Biochemist: How does a binder cover a greasy patch of strands and helices when acidic side chains line its rim? That is the problem posed by this TfoX N-terminal domain-containing protein from Paenibacillus.

The target sequence: MLYIGKLCLKYEGKAFASFFEEEMVFKLSGAPHANALQLAGAQLFDPSGKKRPMKDWVQVPYAHVESWMDYAEAALNQLREAGA

The starting minibinder, 93 residues long: GEEEEEEKDLIEVMEKVQDIVENLGEDDNVDELVEKIVEAFKKKNKKVSKDFEKDLKDILKDLVKFKGKDPIKFARAIIKLFFLVRKVFFSSQ

A model of the two together, with the target as the first chain:
């Protein structure tokens, strides 16, 4: 079941995209992960700020807002495929 | 701060939207659902445009059309709704 939550999108109880401050984070793997990290200002999501980033989550600045929908869709598709 | 208040208001609007989507059925009147969502923004002192209302209506029509029938198109419409709602609170950036 797809869930539109307070600050995140979940599929079958698993988050795949979230707002963080004025940016977004996406759970990605493979080519979408690599492509997202190459965007200027993108980085691995480090919510603690103590250099312990979550390797599967890419934080994408608002400068790339036009790409956010595509990365959210990629994250959802990858999550659905992993569950199959 | 002001960012915390905006986030709280966004969360409350998202909760209303989630309730509507969870209870969405074939018999729902999309115009009434648009009015309910617009009222939730008004309660947070957010004024929305006619273009926003049109986009919202189109998304809700897609949700009604694809719920239980085309899970990929339904999910894409949900993602559009998510971004549309957030945009009201942060559209100046």
């Amino acid at each position: 079941m797809l869930y539109i939550g307070k600050l995140c999108l979940k599929y079958e109880g698993k988050a795949f995209a979230s707002f963080f401050e004025e940016e977004m984070v996406f759970k990605l793997s493979g080519a979408p992960h690599a492509n997202a990290l190459q965007l200027a200002g993108a980085q691995l999501f480090d919510p603690s700020g103590k250099k312990r980033p979550m390797k599967d989550w890419v934080q994408v600045p608002y400068a790339h807002v036009e790409s956010w929908m595509d990365y959210a869709e990629a994250a959802l598709n990858q999550l659905r495929e992993a569950g199959a | 701060g002001e960012e915390e208040e905006e986030e709280k208001d966004l969360i409350e609007v998202m909760e209303k939207v989630q309730d509507i989507v969870e209870n969405l059925g074939e018999d729902d009147n999309v115009d009434e659902l648009v009015e309910k969502i617009v009222e939730a923004f008004k309660k947070k002192n957010k004024k929305v445009s006619k273009d926003f209302e049109k986009d919202l209506k189109d998304i809700l029509k897609d949700l009604v059309k694809f719920k239980g029938k085309d899970p990929i198109k339904f999910a894409r419409a949900i993602i559009k709704l998510f971004f549309l709602v957030r945009k009201v609170f942060f559209s100046s950036q």

Structural biologist: It begins with helix 1 against target Ile4 and Leu7, and helix 4 across target Phe19, Trp68 and Met69. All structures and binding outcomes here are computed, with no experiment behind them. Each variant is compared with the parent, the best design so far.

Biochemist: How would you categorise Q18S: affinity-enhancing, reducing or neutral?

Structural biologist: Neutral, as predicted, so the parent stays. Gln18 in binder helix 1 lies against target Tyr3 and Ile4 and hydrogen-bonds to the Ile4 backbone. The shorter serine only grazes target Leu7, so those contacts seem dispensable here.

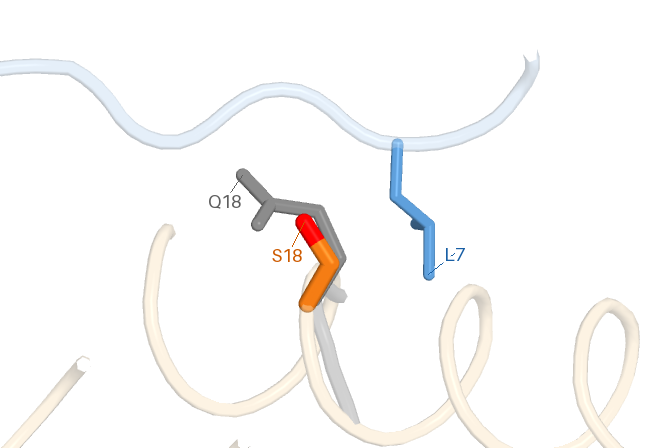
Q18S beside target Leu7, with the old side chain overlaid in gray, the new one in orange and the target in blue. These views use one predicted model apiece and draw its polar contacts as dashes; the text goes by what most predictions agree on, which may be fewer bonds.

Biochemist: Do Q18W, I72F and R76F together reduce affinity?

Structural biologist: Yes, predicted affinity falls, and they are dropped. They remove binder Gln18's backbone hydrogen bond and Arg76's salt bridge to target Glu73, while enlarging Ile72 near target Arg80. The variant has no reliable placement, and no single edit can be blamed.

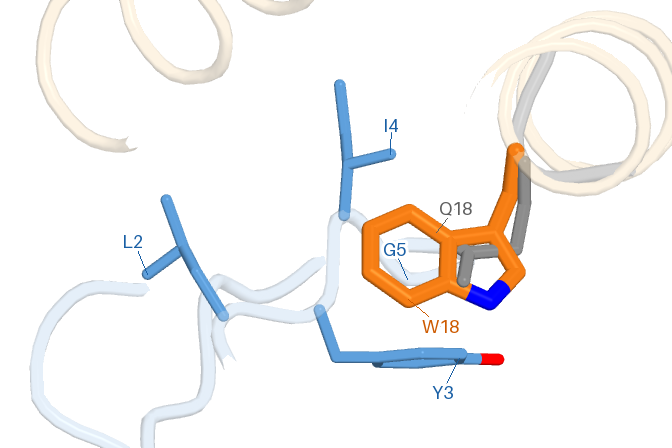
Q18W overlaid on the parent's pose, near target Leu2, Tyr3, Ile4 and Gly5.

Biochemist: Is it fair to say that A75V, I78M and K80I outperform the parent?

Structural biologist: No, modelled binding is on par, and the parent stays. The pose shifts: in binder helix 4, Val75 meets target Phe16 and Leu76, position 78 trades target Leu2 and Ile4 for Leu9, and position 80 keeps target Met69. Packing is rearranged without evident gain.

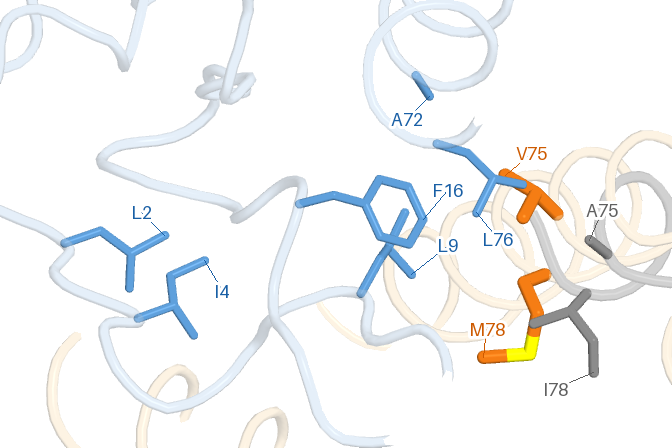
A75V and I78M among target Leu2, Ile4, Leu9, Phe16, Ala72 and Leu76.

Biochemist: Does the variant with I11F, K80L and F82D retain less affinity?

Structural biologist: Yes, it is predicted to retain less and is discarded. No dependable pose emerges. In the parent, Ile11 touches target Lys6 and Leu7, Lys80 touches target Met69, and Phe82 sits among target Ile4, Leu9 and Phe19. Burying aspartate there is plausibly costly, though that edit isn't isolated.

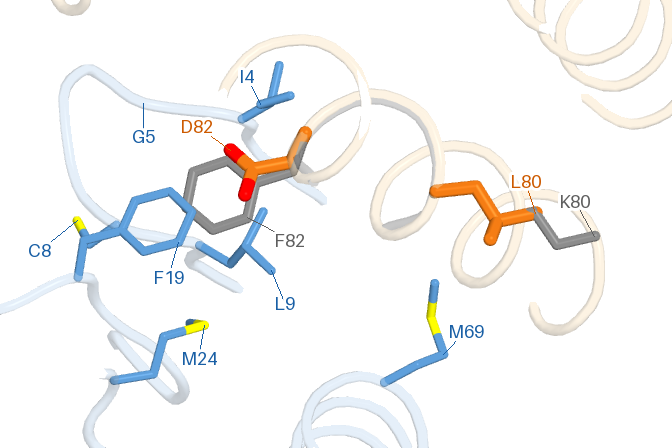
F82D and K80L overlaid on the parent's pose, near target Ile4, Leu9, Phe19 and Met69.

Biochemist: How does binding shift, if at all, with L10T?

Structural biologist: Predicted binding hardly shifts, so leucine stays. Both side chains reach target Leu7 from helix 1, and the smaller threonine apparently suffices.

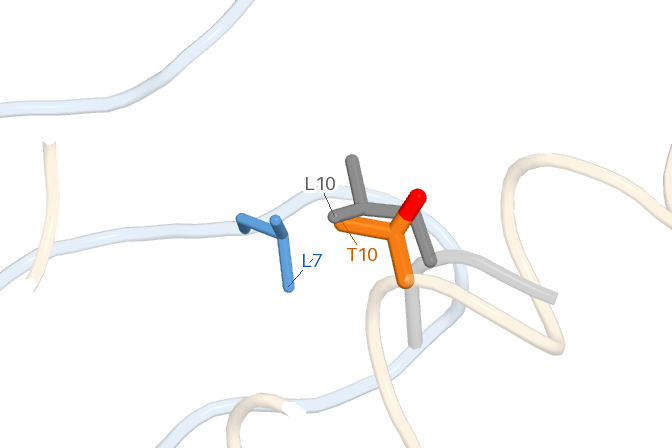
L10T beside target Leu7.

Biochemist: How would you categorise I72V, F83I and S92P?

Structural biologist: Strongly affinity-enhancing in the prediction, making this the new parent. Binder Val72 rests on target Glu73 and Leu76, where isoleucine only brushed Arg80. Binder Ile83 keeps target Trp68 and gains Val65, leaving Phe19, Met24, Met69 and Ala72. Loop position 92 has no lasting contact either way. The pose shifts, perhaps because the smaller residue at 83 lets helix 4 reseat, but the edits share the credit.

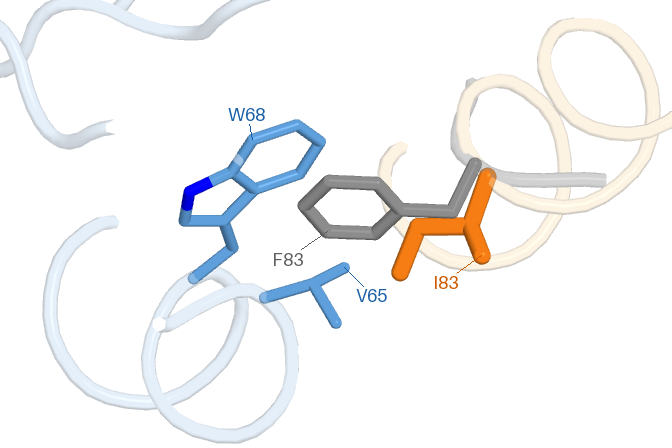
F83I with the old binder overlaid on the new pose, beside target Val65 and Trp68.

Biochemist: Does E7I reduce affinity?

Structural biologist: No, it raises predicted affinity and is carried forward. In the shifted pose, binder Glu7 in helix 1 lies near target Glu21 and Glu22. Isoleucine probably relieves that repulsion while resting against Glu21. Binder Arg86 also gains a salt bridge to target Glu22.

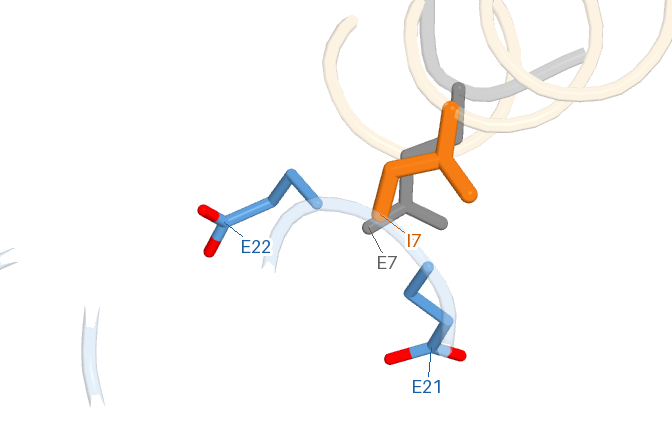
E7I beside target Glu21 and Glu22.

Biochemist: Does F82H outperform this parent?

Structural biologist: No, it is predicted to bind far worse and is dropped. Binder Phe82 now reaches from helix 4 to target Phe19, Glu22, Glu23, Met24 and Trp68. Histidine keeps only Phe19, suggesting that its smaller, more polar ring fills this pocket poorly.

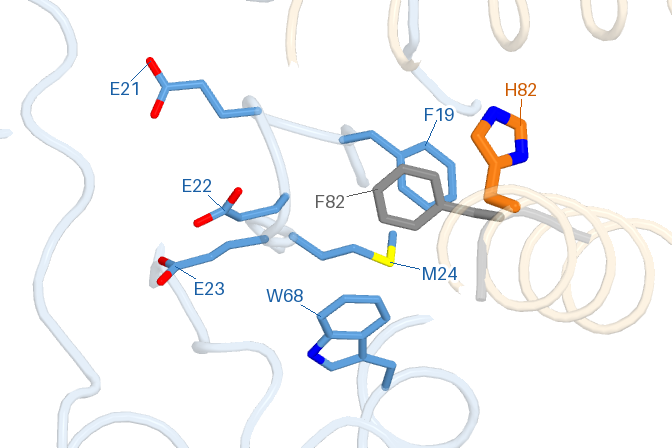
F82H among target Phe19, Glu22, Glu23, Met24 and Trp68.

Biochemist: Does F82M retain less affinity than the parent?

Structural biologist: Yes, far less by prediction, so phenylalanine stays. Methionine touches target Leu9, Phe19 and Met24 but misses Glu22, Glu23 and Trp68. Hydrophobicity alone seems insufficient, and the broad, flat ring probably matters.

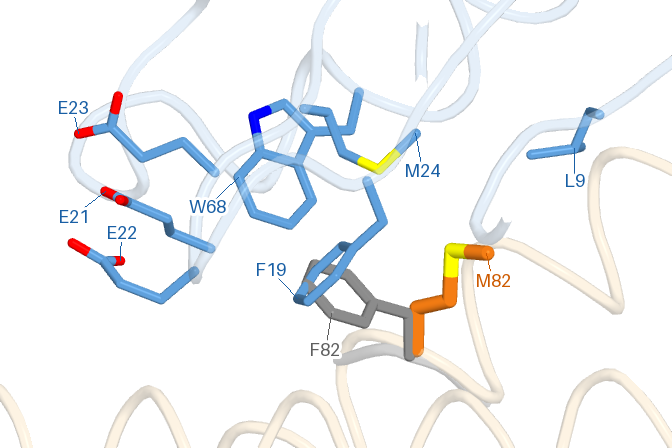
F82M among target Leu9, Phe19, Met24 and Trp68.

Biochemist: How does binding shift with L10K?

Structural biologist: Sharply downward in the model, so leucine stays. Binder Leu10 lies against target Glu22, and lysine keeps that contact and adds a salt bridge. However, binder Ile7 loses target Glu21 and binder Glu15 loses target Leu7. The ion pair may not repay the cost of desolvating lysine and disturbing helix 1.

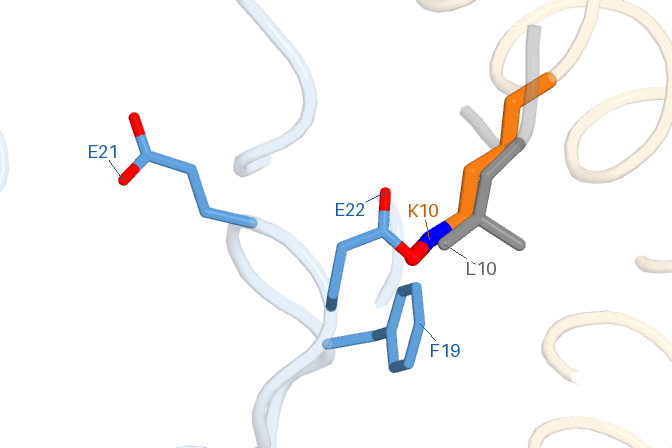
L10K beside target Phe19, Glu21 and Glu22.

Biochemist: Which category fits M14L, K42E and D51K?

Structural biologist: Affinity-reducing, as computed, and none is kept. Binder position 14 touches target Leu7 before and after, while the charge reversals in helices 2 and 3 make no stable target contact. The contacts don't explain this loss.

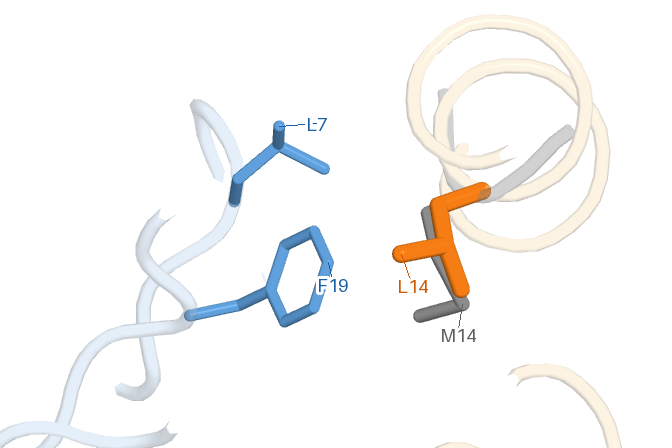
M14L beside target Leu7 and Phe19.

Biochemist: Does I78L reduce affinity?

Structural biologist: No, predicted affinity is about the same, and the parent stays. Either isomer covers target Leu9 and Phe19. Binder Arg76 loses its hydrogen bond to the target Met69 backbone and its salt bridge to Asp70, apparently at little cost.

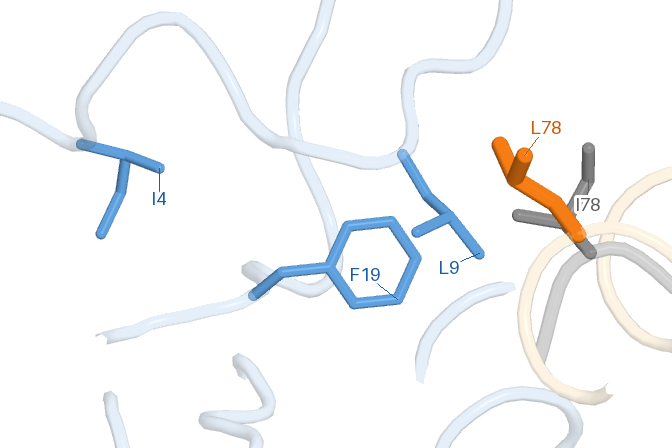
I78L beside target Ile4, Leu9 and Phe19.

Biochemist: Does the variant with E22S, V72W and F90Y outperform the parent?

Structural biologist: No, it underperforms in predicted binding and is set aside. Binder Trp72 adds target Met69 and Ala72 to valine's contacts. Binder position 22 stays unengaged, and loop position 90 still touches target Glu22. Tryptophan's bulk might unsettle helix 4, but the edits can't be separated.

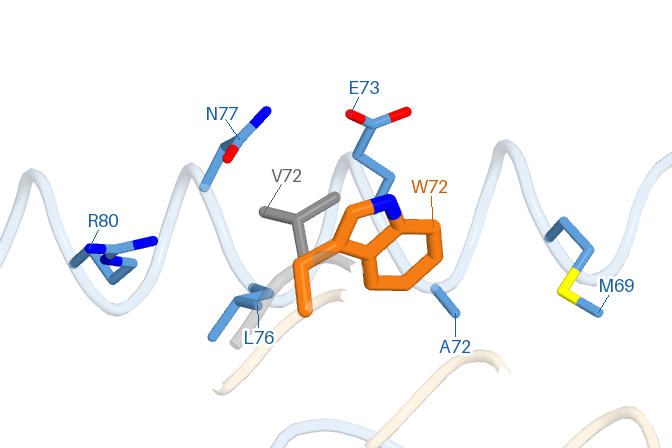
V72W among target Met69, Ala72, Glu73 and Leu76.

Biochemist: Does P71A retain less affinity?

Structural biologist: No, it is expected to retain about the same, and proline stays. Alanine keeps this helix 4 position against target Tyr11 and adds Leu2, so the proline ring seems unnecessary.

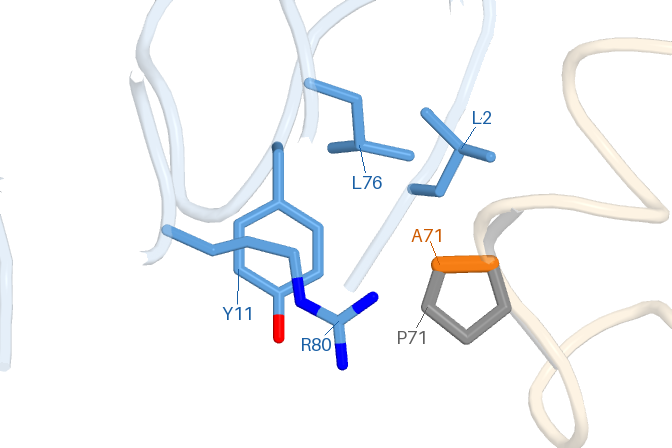
P71A near target Leu2, Tyr11, Leu76 and Arg80.

Biochemist: Can you tell me how binding shifts with Q18W alone?

Structural biologist: It doesn't shift appreciably in the prediction, so glutamine stays. Binder Gln18 now hydrogen-bonds to the backbone of target Lys6 and Leu7. Tryptophan keeps the Lys6 bond and lies against target Leu7, Cys8 and Phe19, perhaps an even trade of polar contact for packing.

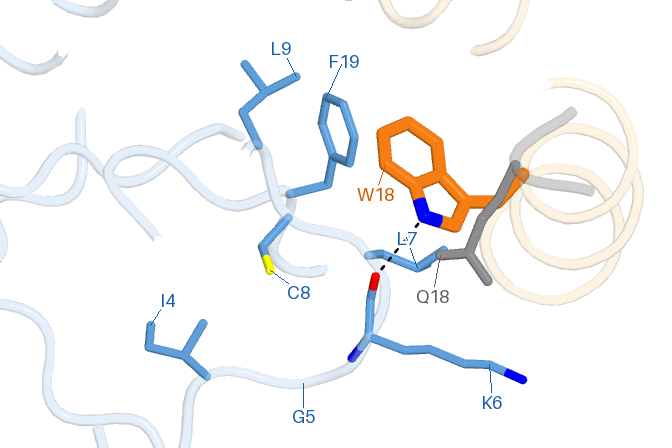
Q18W among target Lys6, Leu7, Cys8 and Phe19.

Biochemist: How would you categorise R86Y?

Structural biologist: Strongly affinity-reducing by prediction, so arginine stays. From helix 4, Arg86 touches target Tyr62 and holds target Glu22 through a salt bridge and a backbone hydrogen bond. Tyrosine adds target Phe19 and Trp68 and bonds to the Glu21 backbone instead, but it has no charge. Pairing with this acidic loop likely matters more than added aromatic contact.

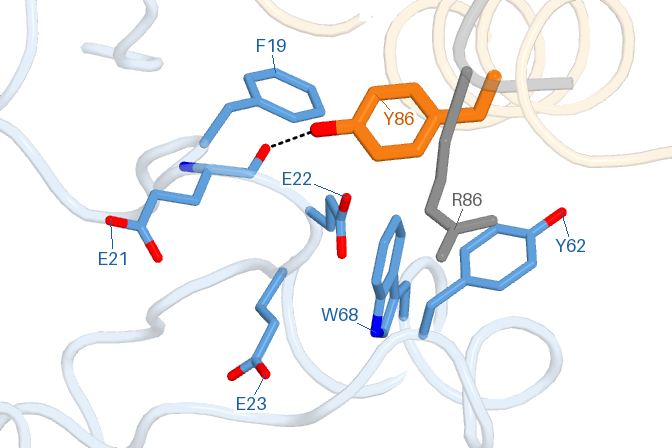
R86Y among target Phe19, Glu21, Glu22, Tyr62 and Trp68.

Biochemist: Do A75I, F82K and Q93D reduce affinity?

Structural biologist: Yes, predicted affinity falls greatly, and they are discarded. The variant can't be placed with confidence. In the parent, Ala75 touches target Phe16 and Gln93 skims target Tyr62. Putting lysine's charge in binder Phe82's pocket is my main suspect, given the single edits there, though the others may contribute.

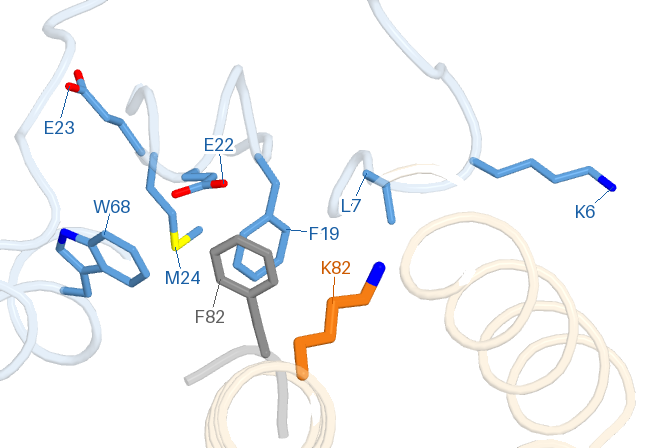
F82K near target Phe19, Glu22, Met24 and Trp68.

Biochemist: Would you say that I7R, E22M and F82R outperform the parent?

Structural biologist: No, modelled binding is far worse, and the parent stays. Binder Arg7 trades contact with target Glu21 for a salt bridge to target Glu22, and binder Met22 is unengaged. Binder Arg82 keeps only target Phe19, while Arg86 loses its backbone hydrogen bond. Losing phenylalanine probably outweighs the new ion pair.

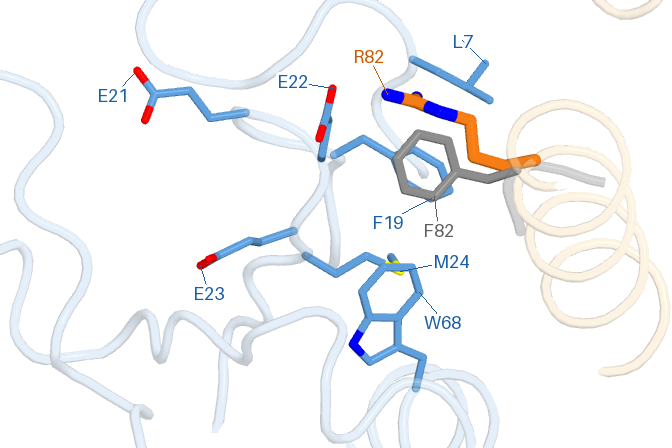
F82R among target Phe19, Glu21, Glu22, Met24 and Trp68.

Biochemist: Does the variant with E3H, I11T and E22N retain less affinity?

Structural biologist: No, it is predicted to hold more and becomes the parent. Binder Asn22 in helix 1 hydrogen-bonds to the target Ile4 backbone, where glutamate had no steady partner. Binder position 3 stays free, and position 11 still only grazes target Leu7. The new bond is a plausible cause, but no variant isolates it.

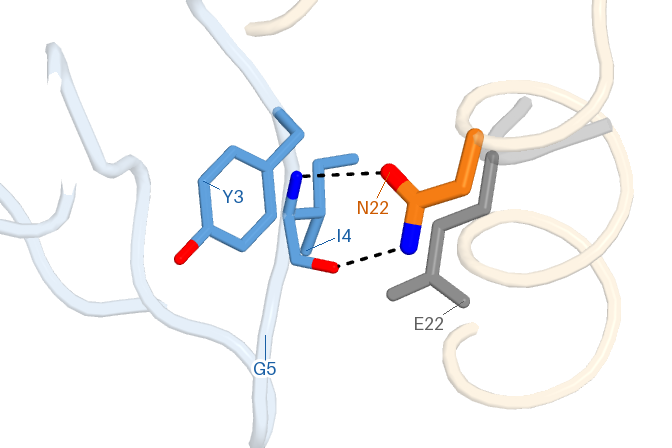
E22N beside target Tyr3, Ile4 and Gly5.

Biochemist: Which design is best overall?

Structural biologist: That one, carrying E3H, E7I, I11T, E22N, I72V, F83I and S92P. Its interface is confidently modelled, and it is predicted to bind far better than the start.

Its sequence: GEHEEEIKDLTEVMEKVQDIVNNLGEDDNVDELVEKIVEAFKKKNKKVSKDFEKDLKDILKDLVKFKGKDPVKFARAIIKLFILVRKVFFSPQ

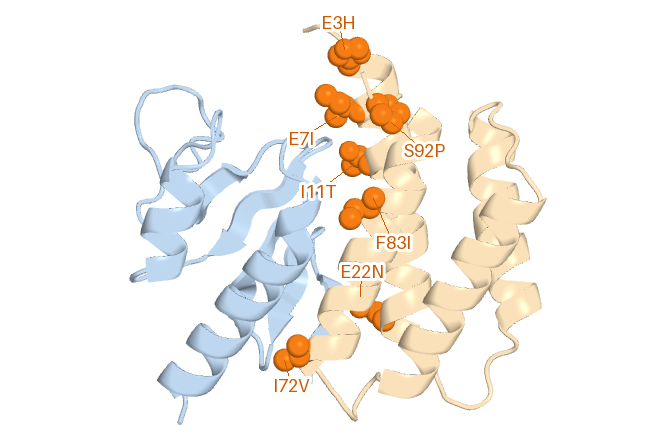
The final complex, with the target pale blue, the binder pale orange and side chains that differ from the start as orange spheres.

Biochemist: So what does this target want from a binder?

Structural biologist: The predictions favor a hydrophobic helix 4, with Phe82 against target Phe19, Met24 and Trp68, and with Arg86 paired to target Glu22. Aliphatic residues at binder 78 and 79 cover target Leu9 and its surroundings. Val72 and Ile83 are favored as part of a set with Pro92.

On helix 1, they favor nonpolar Ile7 and Leu10 against the target's acidic loop, and possibly Asn22 as a partner for the target backbone. Binder positions 18 and 71 tolerate the replacements tried singly.

They disfavor glutamate at binder position 7, lysine at 10, tyrosine at 86 and every replacement tried at 82. An extra salt bridge or a larger side chain is no assurance of better predicted binding, so the priority is to keep the aromatic pocket filled and the arginine paired.